# Antibody Fv variants against cuticle protein AMP4

A single arginine was the only basic residue in the site examined on cuticle protein AMP4, from decapod crustaceans. Around it lay strands of small, hydrophobic and acidic residues.

Target sequence: MSEVMGSDAQLLSETSENQGDGNFAYSYSIDNGINVDAAGSPGTAGQSNIVGSYTVPLADGGFAVIRYIANEDGFQPESEILR

Starting Fv: VH: QVQLVQSGAEVKKPGASVKVSCKASGYTFTNRDINWVRQATGQGLEWMGWIKPNSGNTGYAQKFQGRVTMTRNTSISTAYMELSSLRSEDTAVYYCARRLLSPFGRALDYWGQGTTVTVSS VL: QSVLTQPPSVSAAPGQKVTISCSGSSSNINYGGVSWYQQLPGTAPKLLIYDDNKRPSGIPDRFSGSKSGTSATLGITGLQTGDEADYYCGTSDPVANHVIVFGGGTKLTVL

Predicted starting complex, target first:
């Protein structure tokens, strides 16, 4: 087994729902501490509007936690937090 | 309409085990985590753990690690919680609850009616 | 032991407004979405608020939620005697594998 950065991570859980009308949600987590949650809805200009959050482990044991909105105005992070 | 229906009340002696069931309807059972929460008389809510019905993966609160087992049968849309080595402080109402998929949290949007478990000699 | 602190009780008259606080730490409330639950006597909890300030379908807008730093607040306006219940805040810790924690609960009395 070779050690490559990120290549040893295993998916712990994954859940998604797609209603077929432009509404969707997904959640997944990985055993290295990565977590992703998002929900999408149809936008008025034909785009998806997405609200989400993610947690990413840092090399020294800290984490980045990001909340965001992505809509017709682009990617708009609400906060970035390290522990 | 989403519904979680739990098995009936149980009376157990100390040292026994109890298995509570939670039958889901009105949604795709494998799409949402099921959480178990208990409440002793006059006390607050205590989270016990979750199960992901599509994989069977679980996560338990540390307090219950080693005594709790959460399982499911996807063919009948039913989740189970088994608590072993019962003691009097395990007397409580046990709830199953469904995880709301949302961008920022792990809220519980639908709850079963509760199952009273009484542990007495 | 709850890591979320709520007052044990609050009271107000019918028609009034009440707020219920929920204090946590930078490791939970600050980063996790806050939820609020109503528990009427003898019933299961019911979700009122999720992701800090959102209402599920069927929850009237006289229930509101907010969060600032490590503190969250449930607001209830136009109090009715049917609002007399226990109220719990909850959150998950996004860096502790999303474990769920609840506050100790607040008993609302409508006088």
């Amino acid at each position: 087994m070779s050690e490559v950065m990120g290549s040893d991570a295993q998916l712990l859980s994954e859940t998604s729902e797609n209603q077929g009308d432009g509404n969707f949600a997904y959640s997944y987590s990985i055993d290295n501490g990565i977590n992703v949650d998002a929900a999408g809805s149809p936008g008025t200009a034909g785009q998806s509007n997405i609200v989400g959050s993610y947690t990413v482990p840092l090399a020294d044991g800290g984490f980045a936690v990001i909340r965001y909105i992505a809509n017709e105005d682009g990617f708009q992070p609400e906060s970035e937090i390290l522990r | 309409q989403v519904q979680l229906v739990q098995s009936g009340a149980e009376v157990k002696k100390p040292g026994a085990s109890v298995k509570v069931s939670c039958k889901a309807s009105g949604y795709t059972f494998t799409n949402r985590d099921i959480n178990w929460v208990r409440q002793a008389t006059g006390q607050g809510l205590e989270w016990m753990g979750w199960i992901k019905p599509n994989s069977g993966n679980t996560g338990y609160a540390q307090k219950f690690q080693g005594r709790v087992t959460m399982t499911r049968n996807t063919s009948i849309s039913t989740a189970y919680m088994e608590l072993s080595s019962l003691r009097s402080e395990d007397t409580a109402v046990y709830y199953c609850a469904r995880r709301l998929l949302s961008p920022f949290g792990r809220a519980l949007d639908y709850w079963g009616q509760g199952t009273t478990v009484t542990v007495s000699s | 032991q709850s890591v979320l602190t709520q007052p044990p009780s609050v009271s107000a008259a019918p028609g009034q407004k009440v707020t219920i606080s929920c204090s946590g730490s930078s490791s939970n409330i600050n980063y996790g979405g806050v939820s609020w639950y109503q528990q009427l006597p003898g019933t299961a909890p019911k979700l009122l608020i999720y992701d800090d300030n959102k209402r599920p379908s069927g929850i009237p807008d006289r229930f509101s939620g907010s969060k600032s730093g490590t503190s969250a607040t449930l607001g209830i306006t136009g109090l009715q005697t049917g609002d007399e219940a226990d109220y719990y805040c909850g959150t998950s810790d996004p860096v502790a594998n999303h474990v769920i924690v609840f506050g100790g609960g607040t008993k609302l009395t409508v006088l």

Every structure and binding outcome here was computed, not measured by experiment. Residues were numbered sequentially along each chain. Each candidate was made from, and compared with, the best design so far, called the parent sequence.

## Candidate 1

Heavy-chain Ser102Gly in CDR-H3 was paired with light-chain Val95Ile in CDR-L3. The parent sequence had no reliable placement on the target, so neither old residue had assignable contacts. The candidate was predicted to bind worse. It could not be placed reliably either, which left the result unexplained.

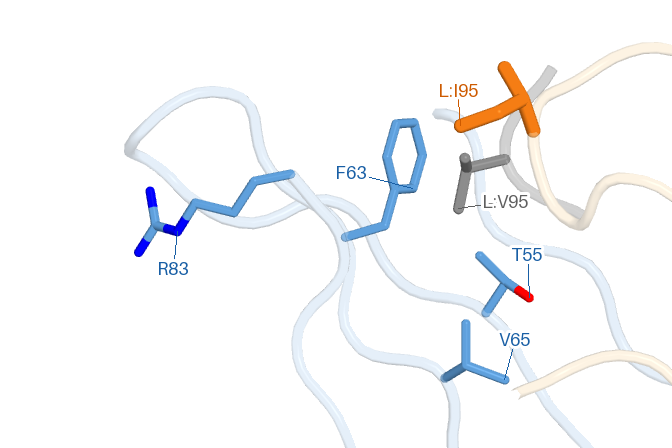
Light-chain Val95Ile with target Thr55, Phe63, Val65 and Arg83, showing the old side chain in gray, the new one in orange and target residues in blue. Only one of the repeated predictions is pictured each time, with dashes for its possible hydrogen bonds; some don't hold up in repeat predictions, and the text doesn't count them.

## Candidate 2

Heavy-chain Phe104Val replaced an aromatic CDR-H3 residue, whose contacts were likewise undefined, with a smaller branched one. The calculation disfavored the edit. The binding mode remained uncertain, so no particular interaction accounted for the decline.

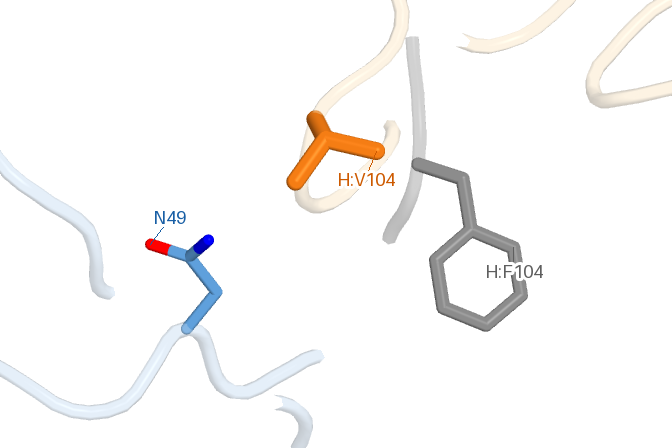
Heavy-chain Phe104Val with target Asn49, the old binder overlaid on the new pose.

## Candidate 3

Heavy-chain Lys52Asn removed a positive charge from CDR-H2, and light-chain Asn30Arg added one to CDR-L1. Neither old residue had defined partners. The candidate came out far ahead in the prediction and became the parent sequence. The Fv now had a well-defined position, with heavy-chain Asn52 against target Ser13 and light-chain Arg30 in a salt bridge with target Glu80. A short amide may have fitted better beside the serine, and arginine plausibly suited the acidic strand, but the two effects were not separated.

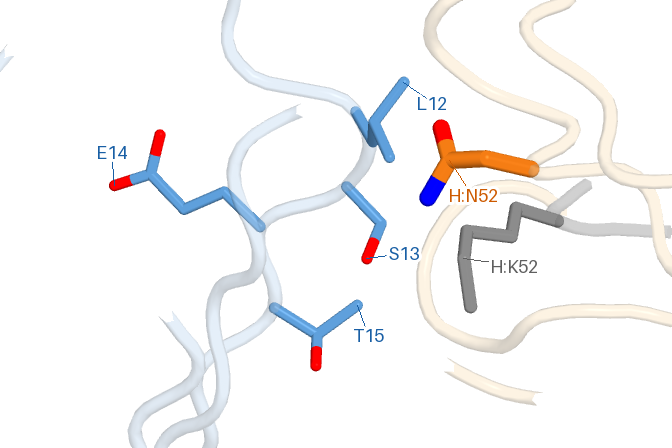
Heavy-chain Lys52Asn with target Leu12, Ser13, Glu14 and Thr15.

## Candidate 4

Heavy-chain Phe104Asp replaced a ring that lay across target Val51, Gly52, Ser53 and Arg67. The edit was predicted to be severely damaging. The complex could no longer be modelled with confidence. Although aspartate can pair with arginine, a short carboxylate probably could not replace the ring's broad contact.

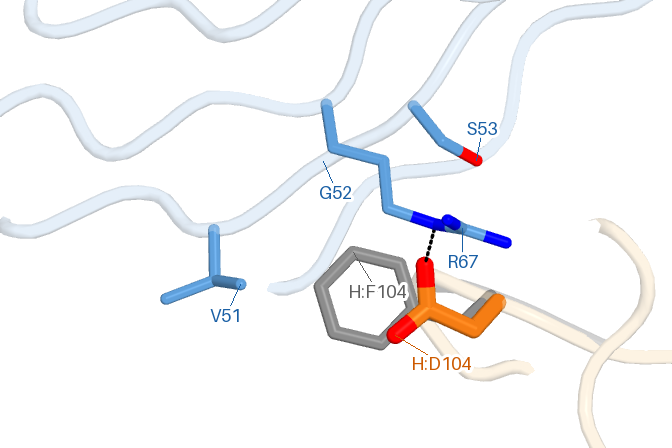
Heavy-chain Phe104Asp with target Val51, Gly52, Ser53 and Arg67.

## Candidate 5

Light-chain Ser27Trp enlarged a CDR-L1 residue that only grazed target Leu82. This candidate underperformed in silico. The tryptophan reached target Phe63 and Leu82, and the light-chain Pro94 backbone gained a hydrogen bond to target Asn35. However, three light-chain contacts disappeared: the Arg30 salt bridge to target Glu80, the Gly32 backbone hydrogen bond to target Arg67, and Val95 packing against target Leu82. The bulky indole appeared to gain its contacts at its neighbors' expense.

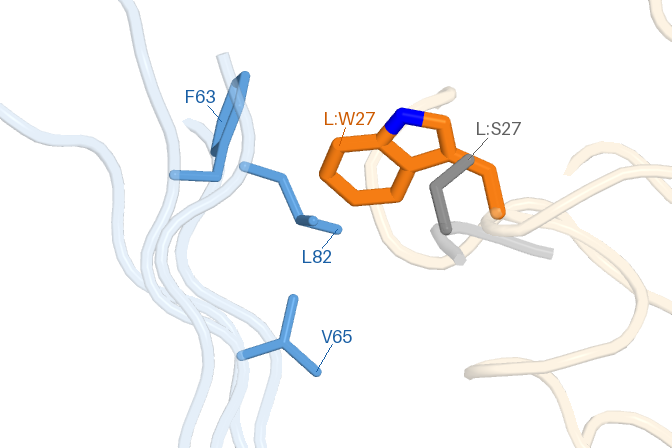
Light-chain Ser27Trp with target Phe63, Val65 and Leu82.

## Candidate 6

Heavy-chain Leu101Tyr and Pro103Leu both altered CDR-H3. Leu101 had rested against target Thr15, Glu17, Ala25 and Ser27. Pro103 had covered target Ala38, Ala39 and Val51, with a backbone hydrogen bond to target Ser53. The pair was predicted to bind far worse. No dependable pose remained. Either larger side chain may have crowded a loop that lay close to the strands.

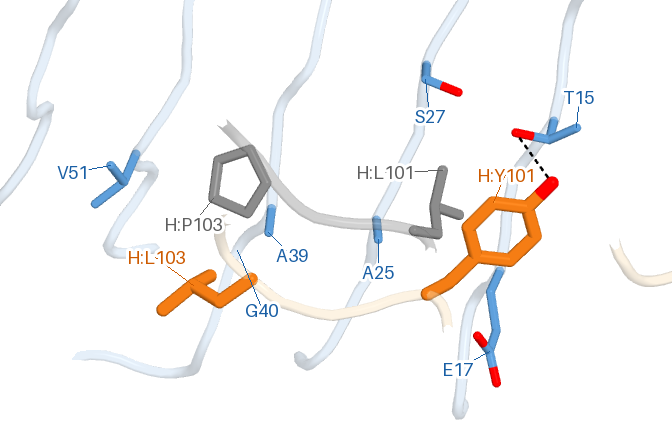
Heavy-chain Leu101Tyr and Pro103Leu with target Thr15, Glu17, Ala25, Ser27, Ala39, Gly40 and Val51.

## Candidate 7

Heavy-chain Pro103Ala trimmed the same proline, while light-chain Asp52Asn neutralized a CDR-L2 residue that formed a salt bridge with target Arg67. The candidate came out behind in the prediction. Heavy-chain Ala103 kept target Val51 and the bond to Ser53 but no longer reached the two alanines, and light-chain Asn52 made no lasting contact. Heavy-chain Leu101 also lost target Glu17, and light-chain Gly32 lost its bond to target Arg67. Reduced packing, the missing charge pair or both could have been responsible.

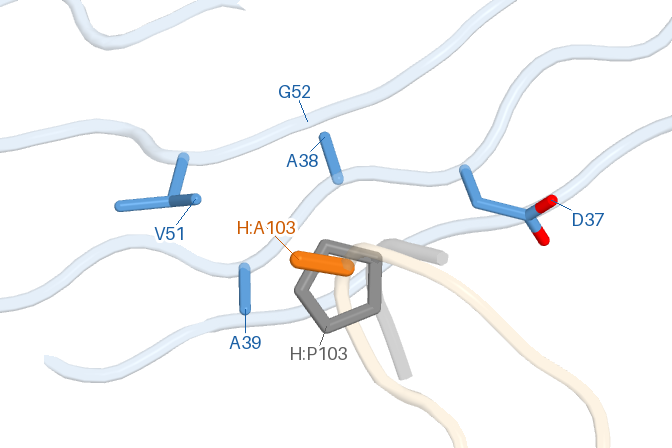
Heavy-chain Pro103Ala with target Asp37, Ala38, Ala39, Val51 and Gly52.

## Candidate 8

Heavy-chain Asn57Leu was combined with light-chain His98Tyr. The CDR-H2 asparagine had touched target Leu12 and hydrogen-bonded to its backbone, while the CDR-L3 histidine had only brushed target Asn35. The edits were predicted to be tolerated, with essentially no change, and were not carried forward. The new leucine kept the packing without the hydrogen bond, and the tyrosine met target Asn35 and Thr55, hydrogen-bonding to the latter. A loss on one chain may have offset a gain on the other.

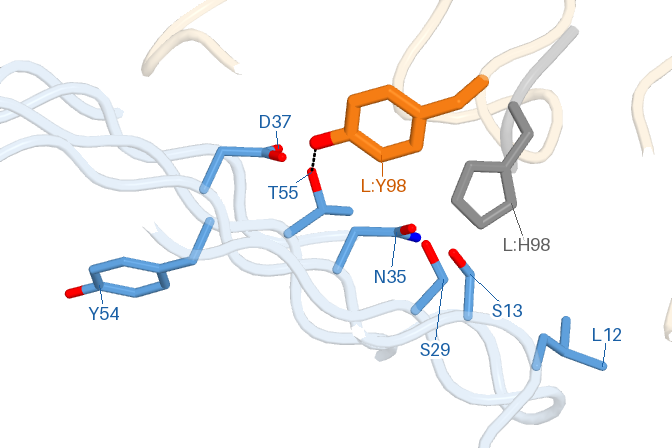
Light-chain His98Tyr with target residues including Asn35, Asp37, Tyr54 and Thr55.

## Candidate 9

Heavy-chain Asn57Val and Phe104Leu replaced the amide at target Leu12 and the ring over target Val51 to Ser53 and Arg67. The calculation strongly disfavored the combination. The valine scarcely reached target Leu12, and the leucine retained only target Arg67. A backbone hydrogen bond to that arginine was gained at light-chain Arg30 and lost at Gly32, and heavy-chain Leu101 lost target Glu17. Leucine seemed a poor substitute for a flat ring, although the valine may have shared the cost.

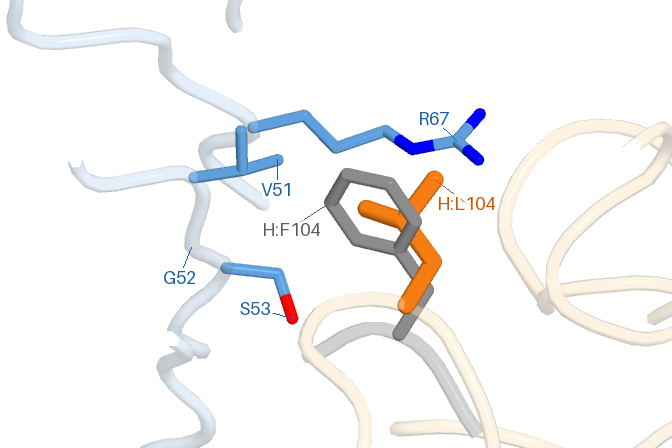
Heavy-chain Phe104Leu with target Val51, Gly52, Ser53 and Arg67.

## Candidate 10

Heavy-chain Phe104Ala, made alone, removed the ring from that same patch. The candidate was predicted to bind far worse. Alanine made only marginal contact with target Ser53 and Arg67, and the light-chain Gly32 bond to that arginine was lost. The ring probably both covered the strand and helped position the arginine for the light chain.

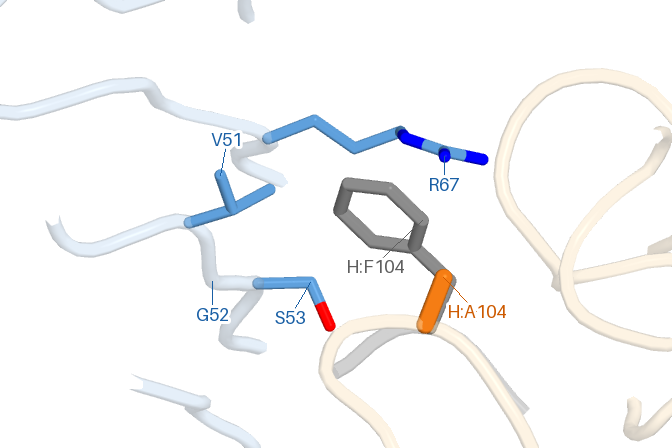
Heavy-chain Phe104Ala with target Val51, Gly52, Ser53 and Arg67.

## Candidate 11

Heavy-chain Phe104Tyr added a hydroxyl to the ring that contacted target Val51, Gly52, Ser53 and Arg67. It came out about level in the prediction, and the parent sequence was retained. Tyrosine kept the same partners. Together with the other substitutions here, this suggested a need for an aromatic face, which can lie close to a strand where glycine leaves the backbone exposed.

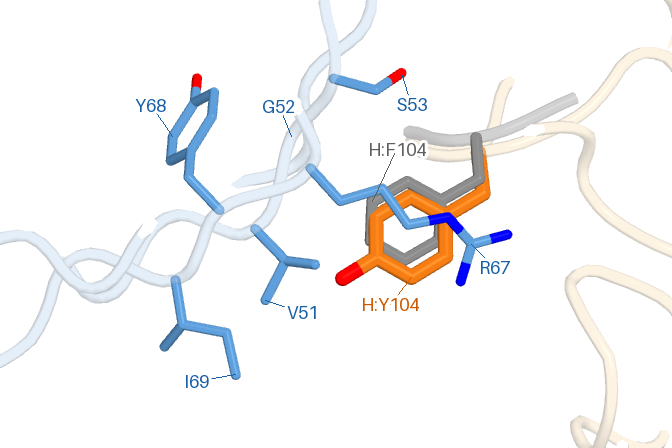
Heavy-chain Phe104Tyr with target Val51, Gly52, Ser53, Arg67, Tyr68 and Ile69.

## Candidate 12

Heavy-chain Arg99Glu accompanied light-chain Val95Ile. The CDR-H3 arginine had formed a salt bridge with target Asp37 and a hydrogen bond to Ser27, and the valine had leaned on target Phe63 and Leu82. The candidate greatly underperformed in silico. Isoleucine kept the valine's partners, but glutamate found no stable contact, and heavy-chain Phe104 lost target Ser53. New hydrogen bonds from heavy-chain Pro103 and Arg106 and light-chain Pro94 did not compensate. Charge reversal near target Asp37 was the likelier cause, though neither edit was tested alone.

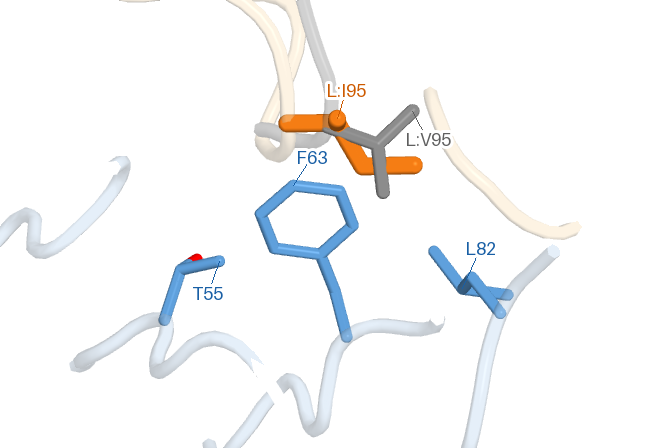
Light-chain Val95Ile with target Thr55, Phe63 and Leu82.

## Candidate 13

Light-chain Tyr31Trp enlarged a CDR-L1 ring that sat against target Val65, Glu78, Ser79 and Glu80 and hydrogen-bonded to the Ser79 backbone. The edit was predicted to be advantageous and entered the parent sequence. Tryptophan kept that packing and hydrogen-bonded to target Glu80 instead. It also engaged target Arg67 through packing and a backbone hydrogen bond. The broader indole apparently outweighed the loss of the salt bridge between light-chain Arg30 and target Glu80.

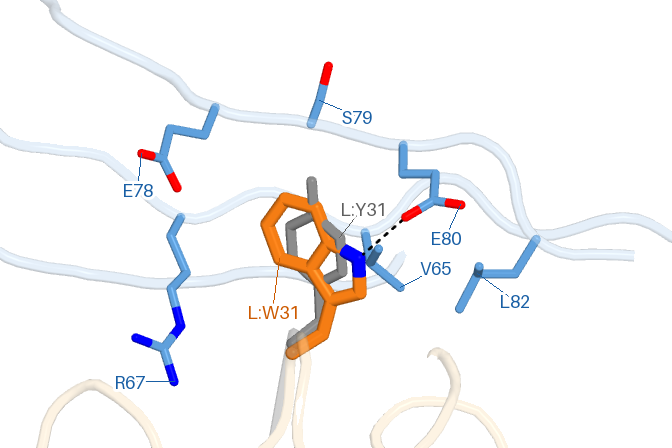
Light-chain Tyr31Trp with target Val65, Arg67, Glu78, Ser79, Glu80 and Leu82.

## Candidate 14

Heavy-chain Asp33Tyr replaced a CDR-H1 residue that hydrogen-bonded to target Ser13. The prediction put this candidate far behind. Tyrosine also bonded to Ser13 and packed against it and target Thr15, while heavy-chain Pro103 gained contact with target Ala38. However, heavy-chain Trp50 lost target Leu12, and heavy-chain Asn57 lost a hydrogen bond to the target Leu11 backbone. The ring may have pushed CDR-H2 away from this stretch.

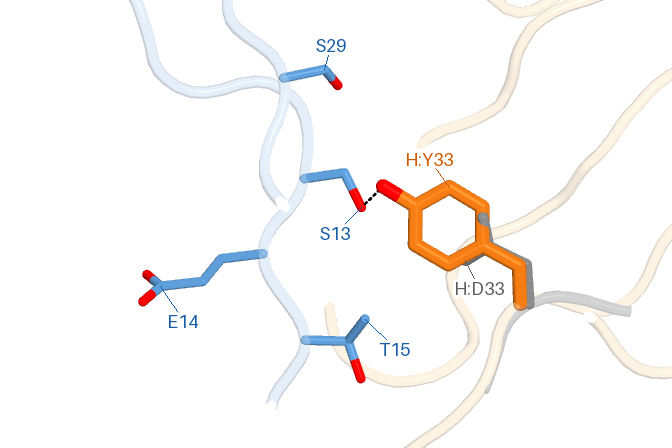
Heavy-chain Asp33Tyr with target Ser13, Glu14, Thr15 and Ser29.

## Candidate 15

Light-chain Pro94Val changed a CDR-L3 residue that touched target Val65 and made backbone hydrogen bonds to target Asn35 and Thr55. The candidate outperformed the parent sequence in silico and replaced it. Valine kept the Val65 contact without those bonds, and heavy-chain Pro103 gained packing against target Ala38. The contacts did not clearly explain the improvement, though releasing proline's backbone constraint may have let the loops settle.

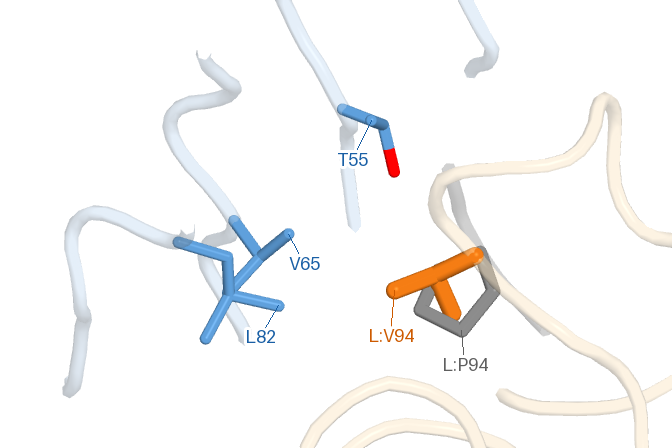
Light-chain Pro94Val with target Thr55, Val65 and Leu82.

## Final design and what the predictions favored

Candidate 15 was the best overall and was predicted to bind far better than the starting Fv. It carried heavy-chain Lys52Asn and light-chain Asn30Arg, Tyr31Trp and Pro94Val.

Final Fv: VH: QVQLVQSGAEVKKPGASVKVSCKASGYTFTNRDINWVRQATGQGLEWMGWINPNSGNTGYAQKFQGRVTMTRNTSISTAYMELSSLRSEDTAVYYCARRLLSPFGRALDYWGQGTTVTVSS VL: QSVLTQPPSVSAAPGQKVTISCSGSSSNIRWGGVSWYQQLPGTAPKLLIYDDNKRPSGIPDRFSGSKSGTSATLGITGLQTGDEADYYCGTSDVVANHVIVFGGGTKLTVL

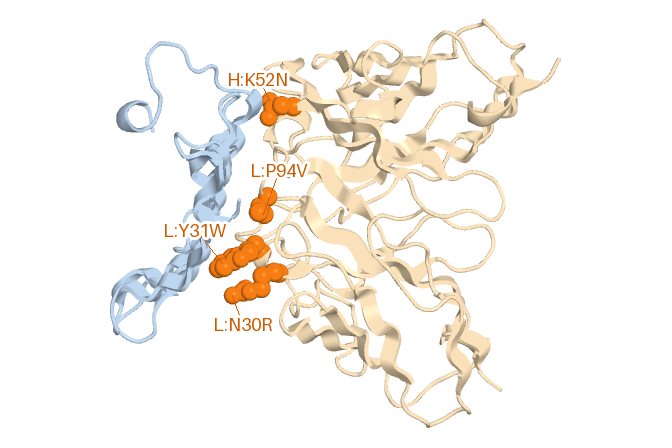
The whole final complex, with the target in pale blue, the binder in pale orange and side chains that differ from the start as orange spheres.

The predictions favored a binder that surrounded target Arg67. This took an aromatic ring, phenylalanine or tyrosine, at heavy-chain position 104 and preferably tryptophan at light-chain position 31, supported by the light-chain Gly32 backbone and Asp52 carboxylate. Arginines met the target's acids: heavy-chain Arg99 and Arg106 at Asp37, heavy-chain Arg32 at Glu17, and light-chain Arg30, in the final model, at Glu78.

Elsewhere, the favored design used compact nonpolar residues, with heavy-chain Leu101 and Pro103 over mostly small target side chains and light-chain Val94 and Val95 on target Val65, Phe63 and Leu82. Short polar residues, heavy-chain Asp33, Asn52 and Asn57, hydrogen-bonded along target Leu11 to Ser13.

The calculation disfavored nonaromatic residues at heavy-chain position 104 and bulky rings at heavy-chain position 33 or light-chain position 27, where new contacts displaced existing ones. Less certainly, because the edits came in pairs, it also disfavored resizing heavy-chain Leu101 or Pro103 and giving up the salt bridges to target Asp37 and Arg67.